# Mutating a minibinder against the ATP synthase epsilon chain

Our target is the ATP synthase epsilon chain from Mycoplasmatota.

Target sequence: MKISVVTPHGELYNEDIDYVVVSSKMNGEFAILKDHIPIISSIDVGYVKMVRDEKELFTVVINGVVEHSNNIVNVIAQEAHVGLSKTSALDHLNTVREERLAENKRRNVDFAKAERELKKNIKDAKAGKM

Starting binder: MKRFKVRIFYAEDLPYVRNPLTDDEHAELYIFETGDPDATPDDVLDTLLILFAYRNPPPVRVVIEDEDGNPTVFDLPQ

Backbone model:
Amino acid sequence: MKISVVTPHGELYNEDIDYVVVSSKMNGEFAILKDHIPIISSIDVGYVKMVRDEKELFTVVINGVVEHSNNIVNVIAQEAHVGLSKTSALDHLNTVREERLAENKRRNVDFAKAERELKKNIKDAKAGKM
Amino acid sequence: MKRFKVRIFYAEDLPYVRNPLTDDEHAELYIFETGDPDATPDDVLDTLLILFAYRNPPPVRVVIEDEDGNPTVFDLPQ
């Protein structure tokens, strides 16, 4: 089985795997093994555990979707990071977000306005609406 | 868990579709699972559009069937 992890910034991971475990706060936890039925599930905040030869990697995901069909898993996310543990992947993701925020502050006040609007939209989405 | 059956059609498939609500032969088939008990077909479509942005060519129609067997048809812009 193969997995691909993609963000708007590019492909983060593309390898052969034995199975995955998908976990999110909204949807709970489920496994995708070889020859699983075609499935799609959203990930608001969560992770995809990727297992190969009993070795584990984690993709931490913010605002993404996981898809499986024909032994191909696609993870598409607004933000994601691959690491050896859930904690290390999350720490790296937070570092990248902080660096992007610092770069945006250098560029223009308009980025600060866009960030405020994005945060407001995330709050509205938590109320069970887009 | 709430489940939807998702039928995805591409432009090349449409001439061969016999029943757009139930045709499994010419559709790309998925089960969509969510822990949101209030999820609607519109909510499912919003998630699917994230995937479709990375498909080339993009799908042209999606039929989303709820747990009661009620289909909702979405014709997608080109």

Every structure and every change in binding we discuss is computed, not measured.

## Leu51→Tyr

In the presence of Leu51→Tyr, predicted binding is greatly diminished. In the starting design, our first incumbent, Leu51 sits on the binder's second helix and rests against the target's Ile40, Val65 and Glu67. With tyrosine there, the binder cannot be placed reliably, so we have no new contacts to inspect. A rigid ring may be too large for the space leucine fills. We keep leucine.

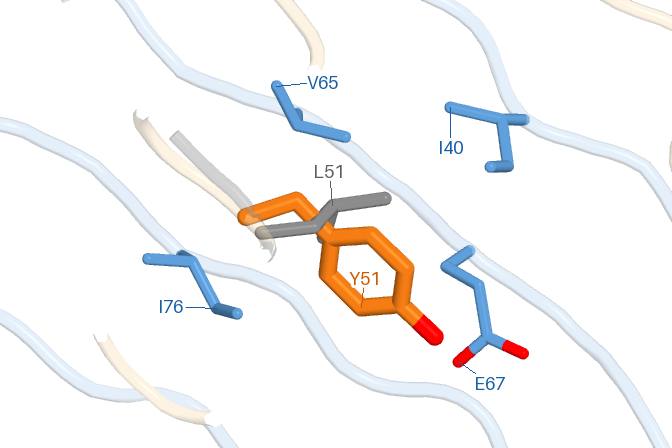
Leu51→Tyr, with the old side chain in gray, the new one in orange, and target residues Ile40, Val65, Glu67 and Ile76 in blue. Here and below, any dashes link polar atoms that lie close in one sampled model; the text follows the consensus of the predictions, so the two can differ.

## Tyr54→Trp

When introduced into this binder, Tyr54→Trp is predicted to impair binding. We are one turn further along the helix, where Tyr54 lies against the target's Val6 and Ile76. Tryptophan keeps those partners and also reaches the target's Thr7 and Pro8. Notice that touching more residues need not help: perhaps the larger ring fits less comfortably. Tyrosine stays.

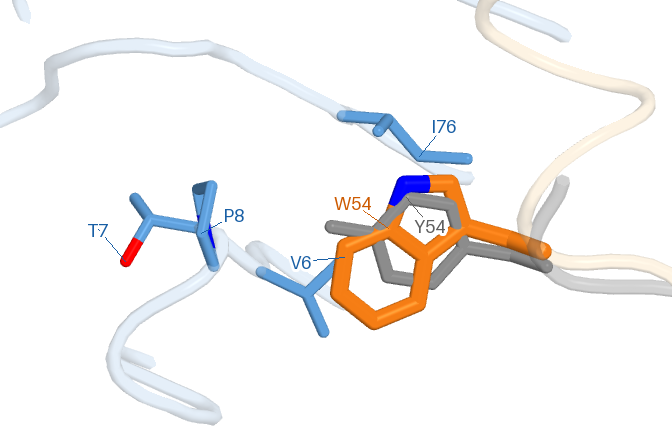
Tyr54→Trp beside the target's Val6, Thr7, Pro8 and Ile76.

## Ile31→Thr

According to the prediction, Ile31→Thr appears to be neutral. This residue, on the binder's second strand, makes backbone-to-backbone hydrogen bonds with the target's Pro38 and Ile40. Threonine preserves them, plausibly because it is also beta-branched and suits a strand. Elsewhere, the binder's Leu49 picks up the target's Ile122, with no evident benefit. The incumbent stands.

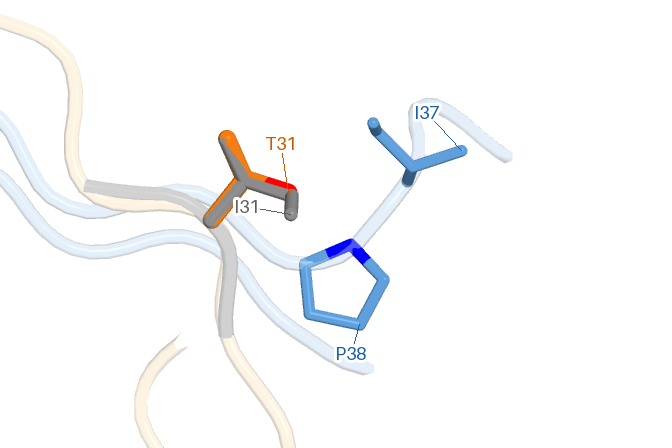
Ile31→Thr near the target's Ile37 and Pro38, with the old binder laid onto the new pose.

## Tyr54→Arg

Once Tyr54→Arg is made, we expect the binder to grip the target more loosely than the incumbent does. Arginine still reaches the target's Val6 and Ile76, but the binder's Thr47 loses contact with the target's Ser42. A flexible, charged side chain is probably a poorer cover for this hydrophobic patch than tyrosine, which we retain.

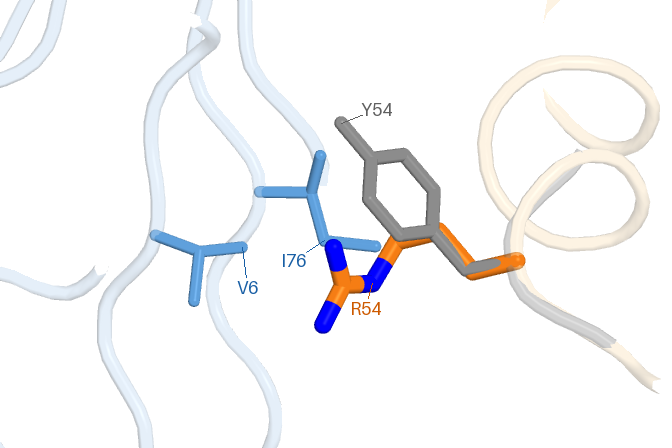
Tyr54→Arg beside the target's Val6 and Ile76, with the old binder laid onto the new pose.

## Thr34→Ser

Thr34→Ser leaves us, by prediction, with about as good a binder. Thr34, on the second strand, only grazes the target's Met26 and Asn27, and serine just brushes Asn27. We have removed a methyl group that seems to contribute little, while keeping a small, polar side chain. The mutation is not carried forward.

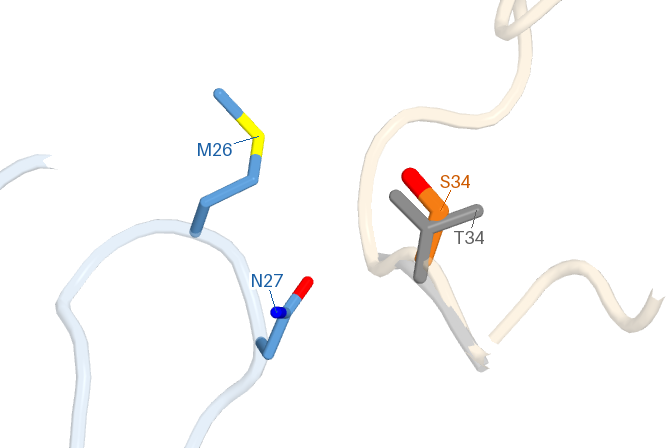
Thr34→Ser beside the target's Met26 and Asn27.

## Thr34→Leu

Relative to the incumbent, Thr34→Leu is predicted to be detrimental to binding. Leucine makes only glancing contact with the target's Asn27 and Ser42. Meanwhile, the binder's Glu33 loses its backbone hydrogen bond to the target's Ser41, and the binder's Leu48 comes away from the target's Ile40. Since serine is tolerated, we can infer that a bulkier, nonpolar residue disturbs the surrounding fit. We keep threonine.

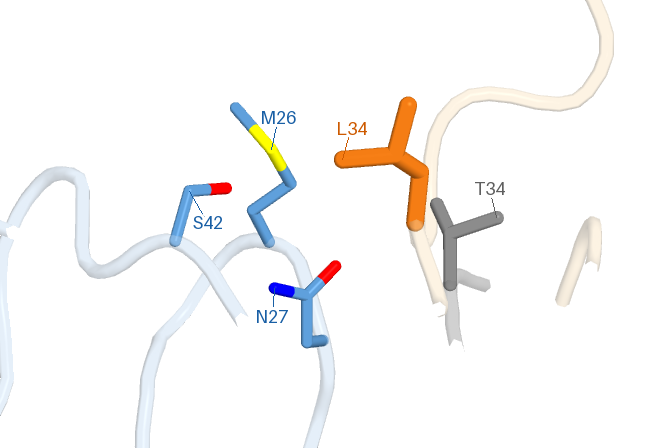
Thr34→Leu with the target's Met26, Asn27 and Ser42.

## Tyr54→Ile

With Tyr54→Ile present, modelled binding appears diminished. Tyrosine spans the target's Val6 and Ile76, whereas isoleucine reaches only Ile76. So being hydrophobic is apparently not enough at this helix position, and the reach of the ring seems to matter too. The starting design remains our incumbent.

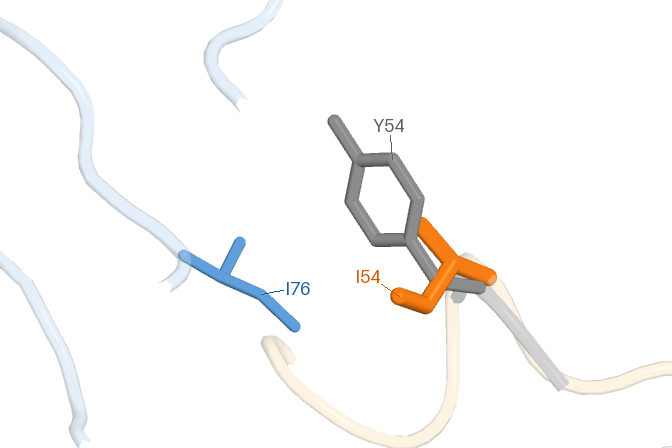
Tyr54→Ile beside the target's Ile76, with the old binder laid onto the new pose.

## Leu51→Phe

Introduced into this binder, Leu51→Phe severely impairs predicted binding. Where leucine nestles against the target's Ile40, Val65 and Glu67, the variant gives no trustworthy bound arrangement. Phenylalanine lacks tyrosine's hydroxyl yet fares similarly, which points to the ring itself as the likely difficulty. Leucine stays.

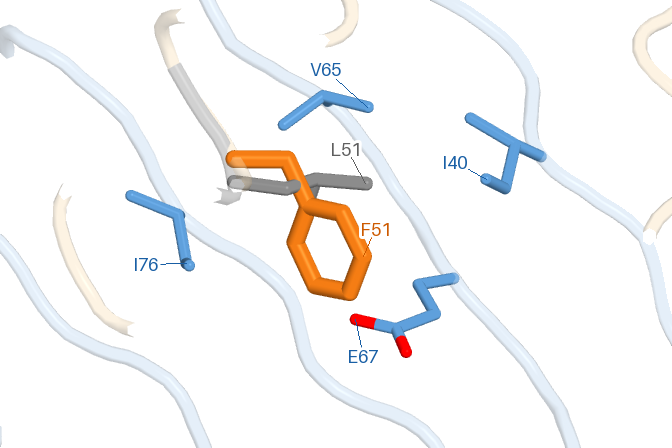
Leu51→Phe among the target's Ile40, Val65, Glu67 and Ile76, with the variant laid onto the earlier design's pose.

## Glu33→Met

By the computation, Glu33→Met appears to boost binding. On the binder's second strand, Glu33 leans on the target's Ile39 and makes backbone hydrogen bonds with its Ile40 and Ser41. Methionine keeps the bonds but gives up the Ile39 contact, so the contacts do not explain the gain. One possibility is that removing a charge makes this position cheaper to shield from water. The Met33 variant becomes our incumbent.

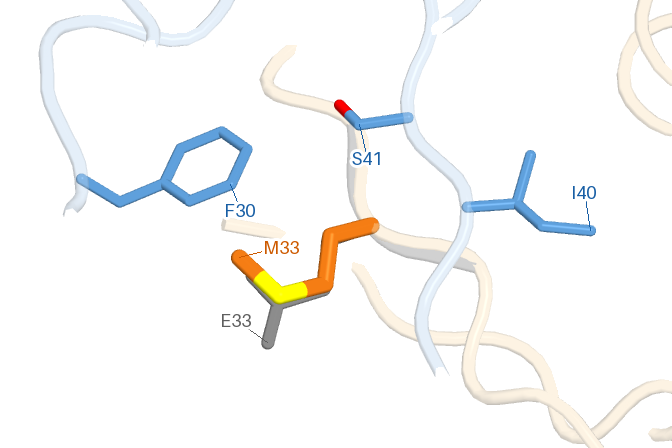
Glu33→Met with the target's Phe30, Ile40 and Ser41, the old binder laid onto the new pose.

## Ile31→Thr with Met33

Once Ile31→Thr is made, the binder is expected to hold the target about as tightly as the new incumbent does. With either side chain, the backbone pairs with the target's Pro38 and Ile40. That fits a position working mainly through its main chain. We stay with isoleucine.

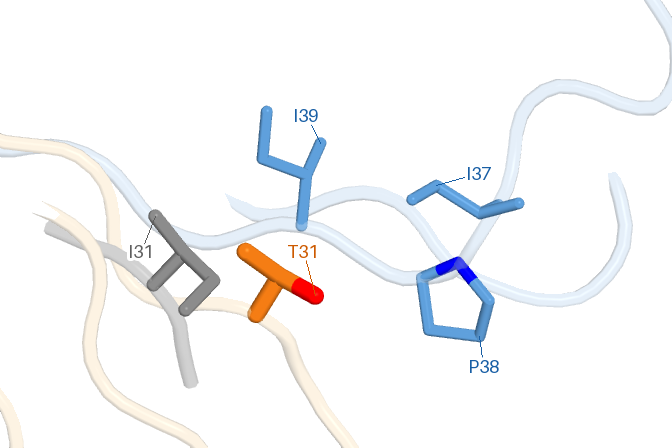
Ile31→Thr beside the target's Ile37, Pro38 and Ile39.

## Phe74→Tyr

Phe74→Tyr leaves predicted binding about equally strong. We are now on the binder's fourth strand, where neither ring makes lasting contact with the target. The binder does shift its position, but the added hydroxyl finds no steady partner across the interface. The incumbent is unchanged.

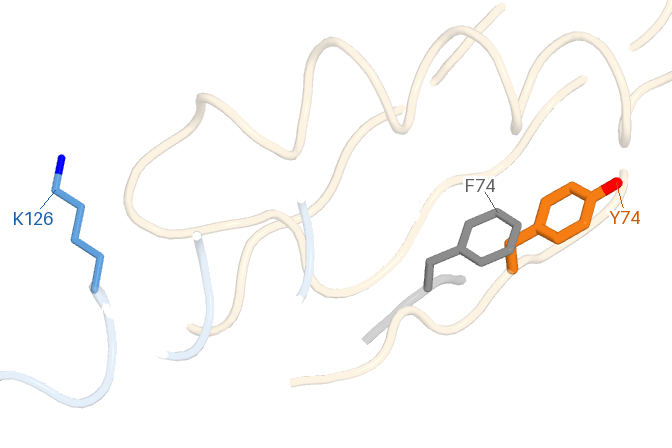
Phe74→Tyr with the target's Lys126.

## Leu51→Tyr with Met33

Against the incumbent, Leu51→Tyr is predicted to be highly detrimental to binding. Here leucine touches the target's Ile40, Val65, Glu67 and Ile76. Tyrosine loses Val65 and forms a hydrogen bond to Glu67, while the binder's Arg55 loses its salt bridge to that same glutamate. The new bond seems a poor trade for the lost packing and charge pairing. We keep leucine.

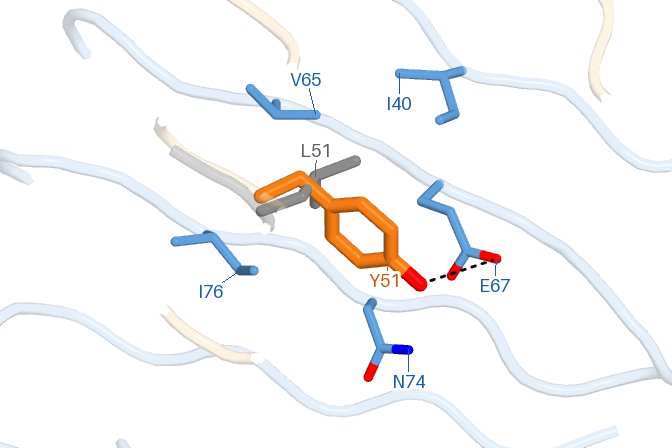
Leu51→Tyr among the target's Ile40, Val65, Glu67, Asn74 and Ile76.

## Phe32→Tyr

In the presence of Phe32→Tyr, computed binding falls sharply. Phe32, on the second strand, rests on the target's Ile40. Tyrosine meets Ile39 instead, the binder moves, and its Tyr30 loses a hydrogen bond to the target's Ser69. We have added only a hydroxyl, so the likely reading is that this snug, nonpolar site cannot house it. Phenylalanine stays.

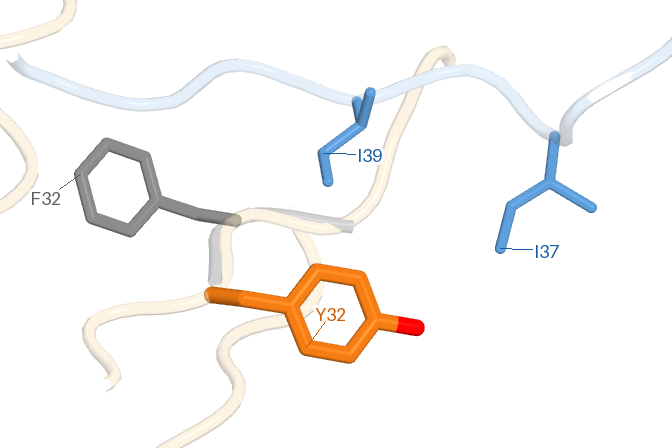
Phe32→Tyr near the target's Ile37 and Ile39, with the old binder laid onto the new pose.

## Thr72→Leu

When introduced into the incumbent, Thr72→Leu has essentially no effect on predicted binding. Threonine, on the fourth strand, has no consistent target partner, while leucine reaches the target's Met130. That is the very end of the chain, which may be too mobile to offer a useful anchor. We do not adopt the mutation.

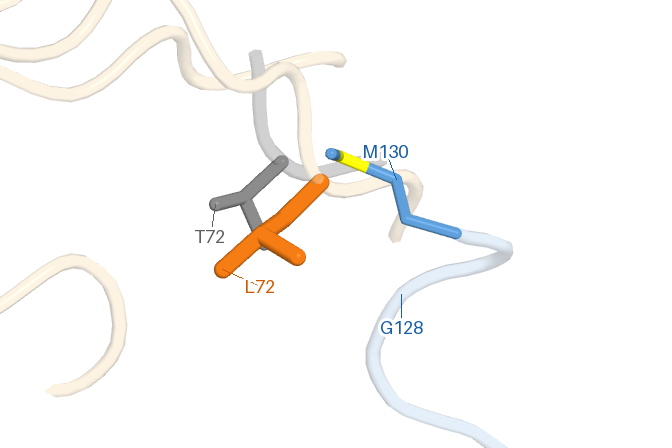
Thr72→Leu beside the target's Gly128 and Met130.

## Leu51→Phe with Met33

In the prediction, Leu51→Phe appears to compromise binding. Of leucine's target partners, phenylalanine keeps Ile40 and Glu67 but loses Val65 and Ile76. The binder shifts, and its Arg55 no longer forms the salt bridge with Glu67. Again, an aromatic ring seems to unseat the helix, and leucine stays.

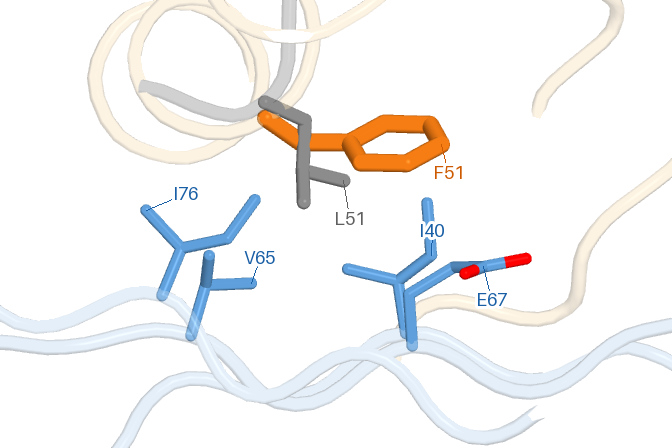
Leu51→Phe among the target's Ile40, Val65, Glu67 and Ile76.

## Met1→Leu

With Met1→Leu made, we expect a grip about as tight as the incumbent's. The binder's first residue lies in a loop against the target's Asn27, and leucine makes the same contact. A similarly sized nonpolar side chain apparently serves just as well. We keep methionine.

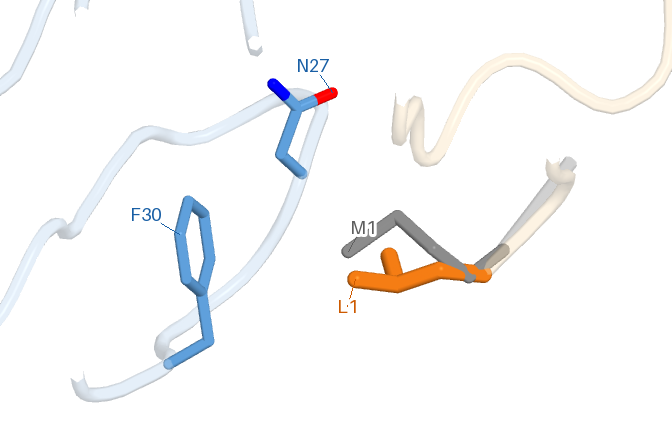
Met1→Leu beside the target's Asn27 and Phe30.

## Met33→Pro

Met33→Pro gives us a binder predicted to be stronger. Methionine's backbone hydrogen bonds with the target's Ile40 and Ser41 disappear, and proline settles against the target's Ile39. You might expect a penalty, since proline has no amide hydrogen to donate and often disrupts strands. Perhaps its ring fixes the backbone in a suitable shape while offering an uncharged surface, though the contacts alone cannot establish that. The Pro33 variant becomes the incumbent.

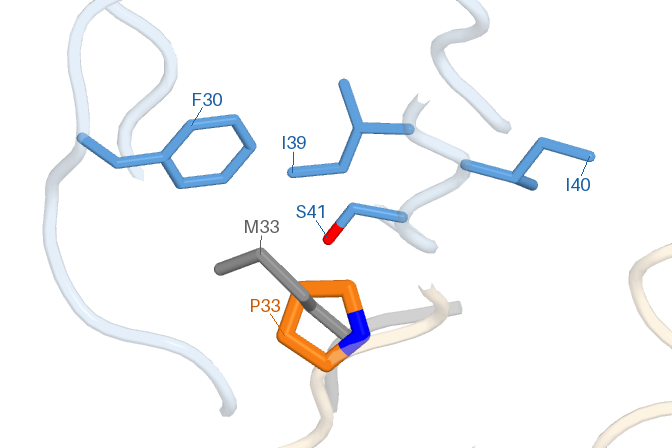
Met33→Pro with the target's Phe30, Ile39, Ile40 and Ser41.

## Ile31→Thr with Pro33

Relative to this incumbent, Ile31→Thr is likely neutral for predicted binding. Even with proline two residues away, both isoleucine and threonine maintain the backbone pairing with the target's Pro38 and Ile40. Side-chain polarity again seems to matter little here, and isoleucine remains.

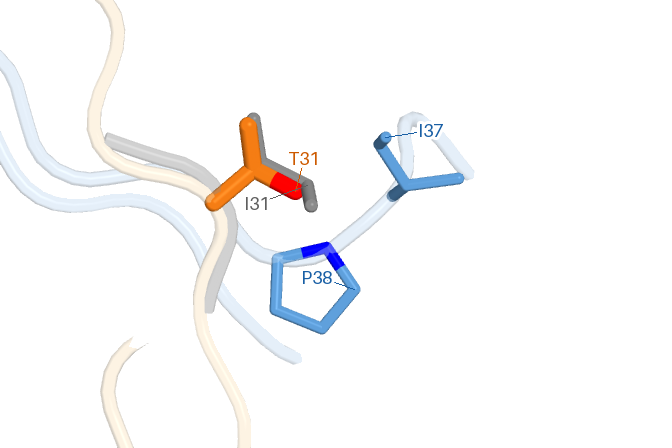
Ile31→Thr beside the target's Ile37 and Pro38.

## Arg3→Glu

In the presence of Arg3→Glu, modelled binding appears unaffected. On the binder's first strand, neither residue steadily engages the target, which probably explains why reversing the charge matters so little. The binder's Ile31 gains contact with the target's Ile37 and Ile39, without a clear payoff. The incumbent stands.

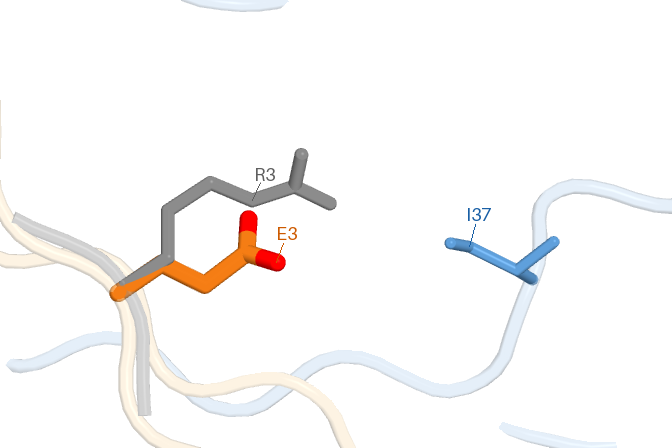
Arg3→Glu with the target's Ile37.

## The resulting design: Glu33→Pro

Our best design differs from the start only by Glu33→Pro, reached by way of methionine. It is predicted to bind far better than the starting binder, and its interface is modelled with confidence.

Final binder: MKRFKVRIFYAEDLPYVRNPLTDDEHAELYIFPTGDPDATPDDVLDTLLILFAYRNPPPVRVVIEDEDGNPTVFDLPQ

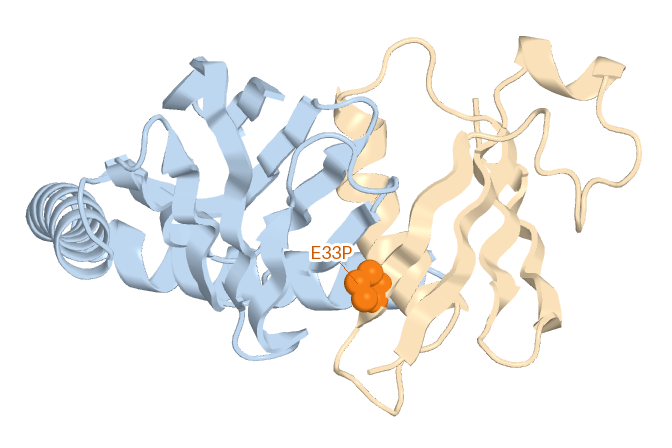
The whole final complex, with the target in pale blue, the binder in pale orange and the Glu33→Pro side chain as orange spheres.

So what does this target want? The predictions favor a strand and a helix that together cover the target's strands around Ile40, Val65 and Glu67. On the binder's strand, position 31 supplies backbone pairing and accepts isoleucine or threonine. Position 32 favors phenylalanine against the target's Ile40, position 33 does better uncharged, with proline the best of those tried, and position 34 suits a small, polar residue. The binder's Tyr30 hydrogen-bonds to the target's Glu67 and Ser69, though no variant tests it.

On the binder's helix, the predictions favor compact, aliphatic leucine at 51 and tyrosine at 54, spanning the target's Val6 and Ile76. The binder's Thr47, Leu48 and Ile50 add packing, and its Arg55 pairs with the target's Glu67, all likewise untested.

The predictions argue most strongly against aromatic rings at binder position 51 and an added hydroxyl at 32. They also disfavor leucine at 34 and tryptophan, arginine or isoleucine at 54, while the peripheral mutations at 1, 3, 72 and 74 make little difference.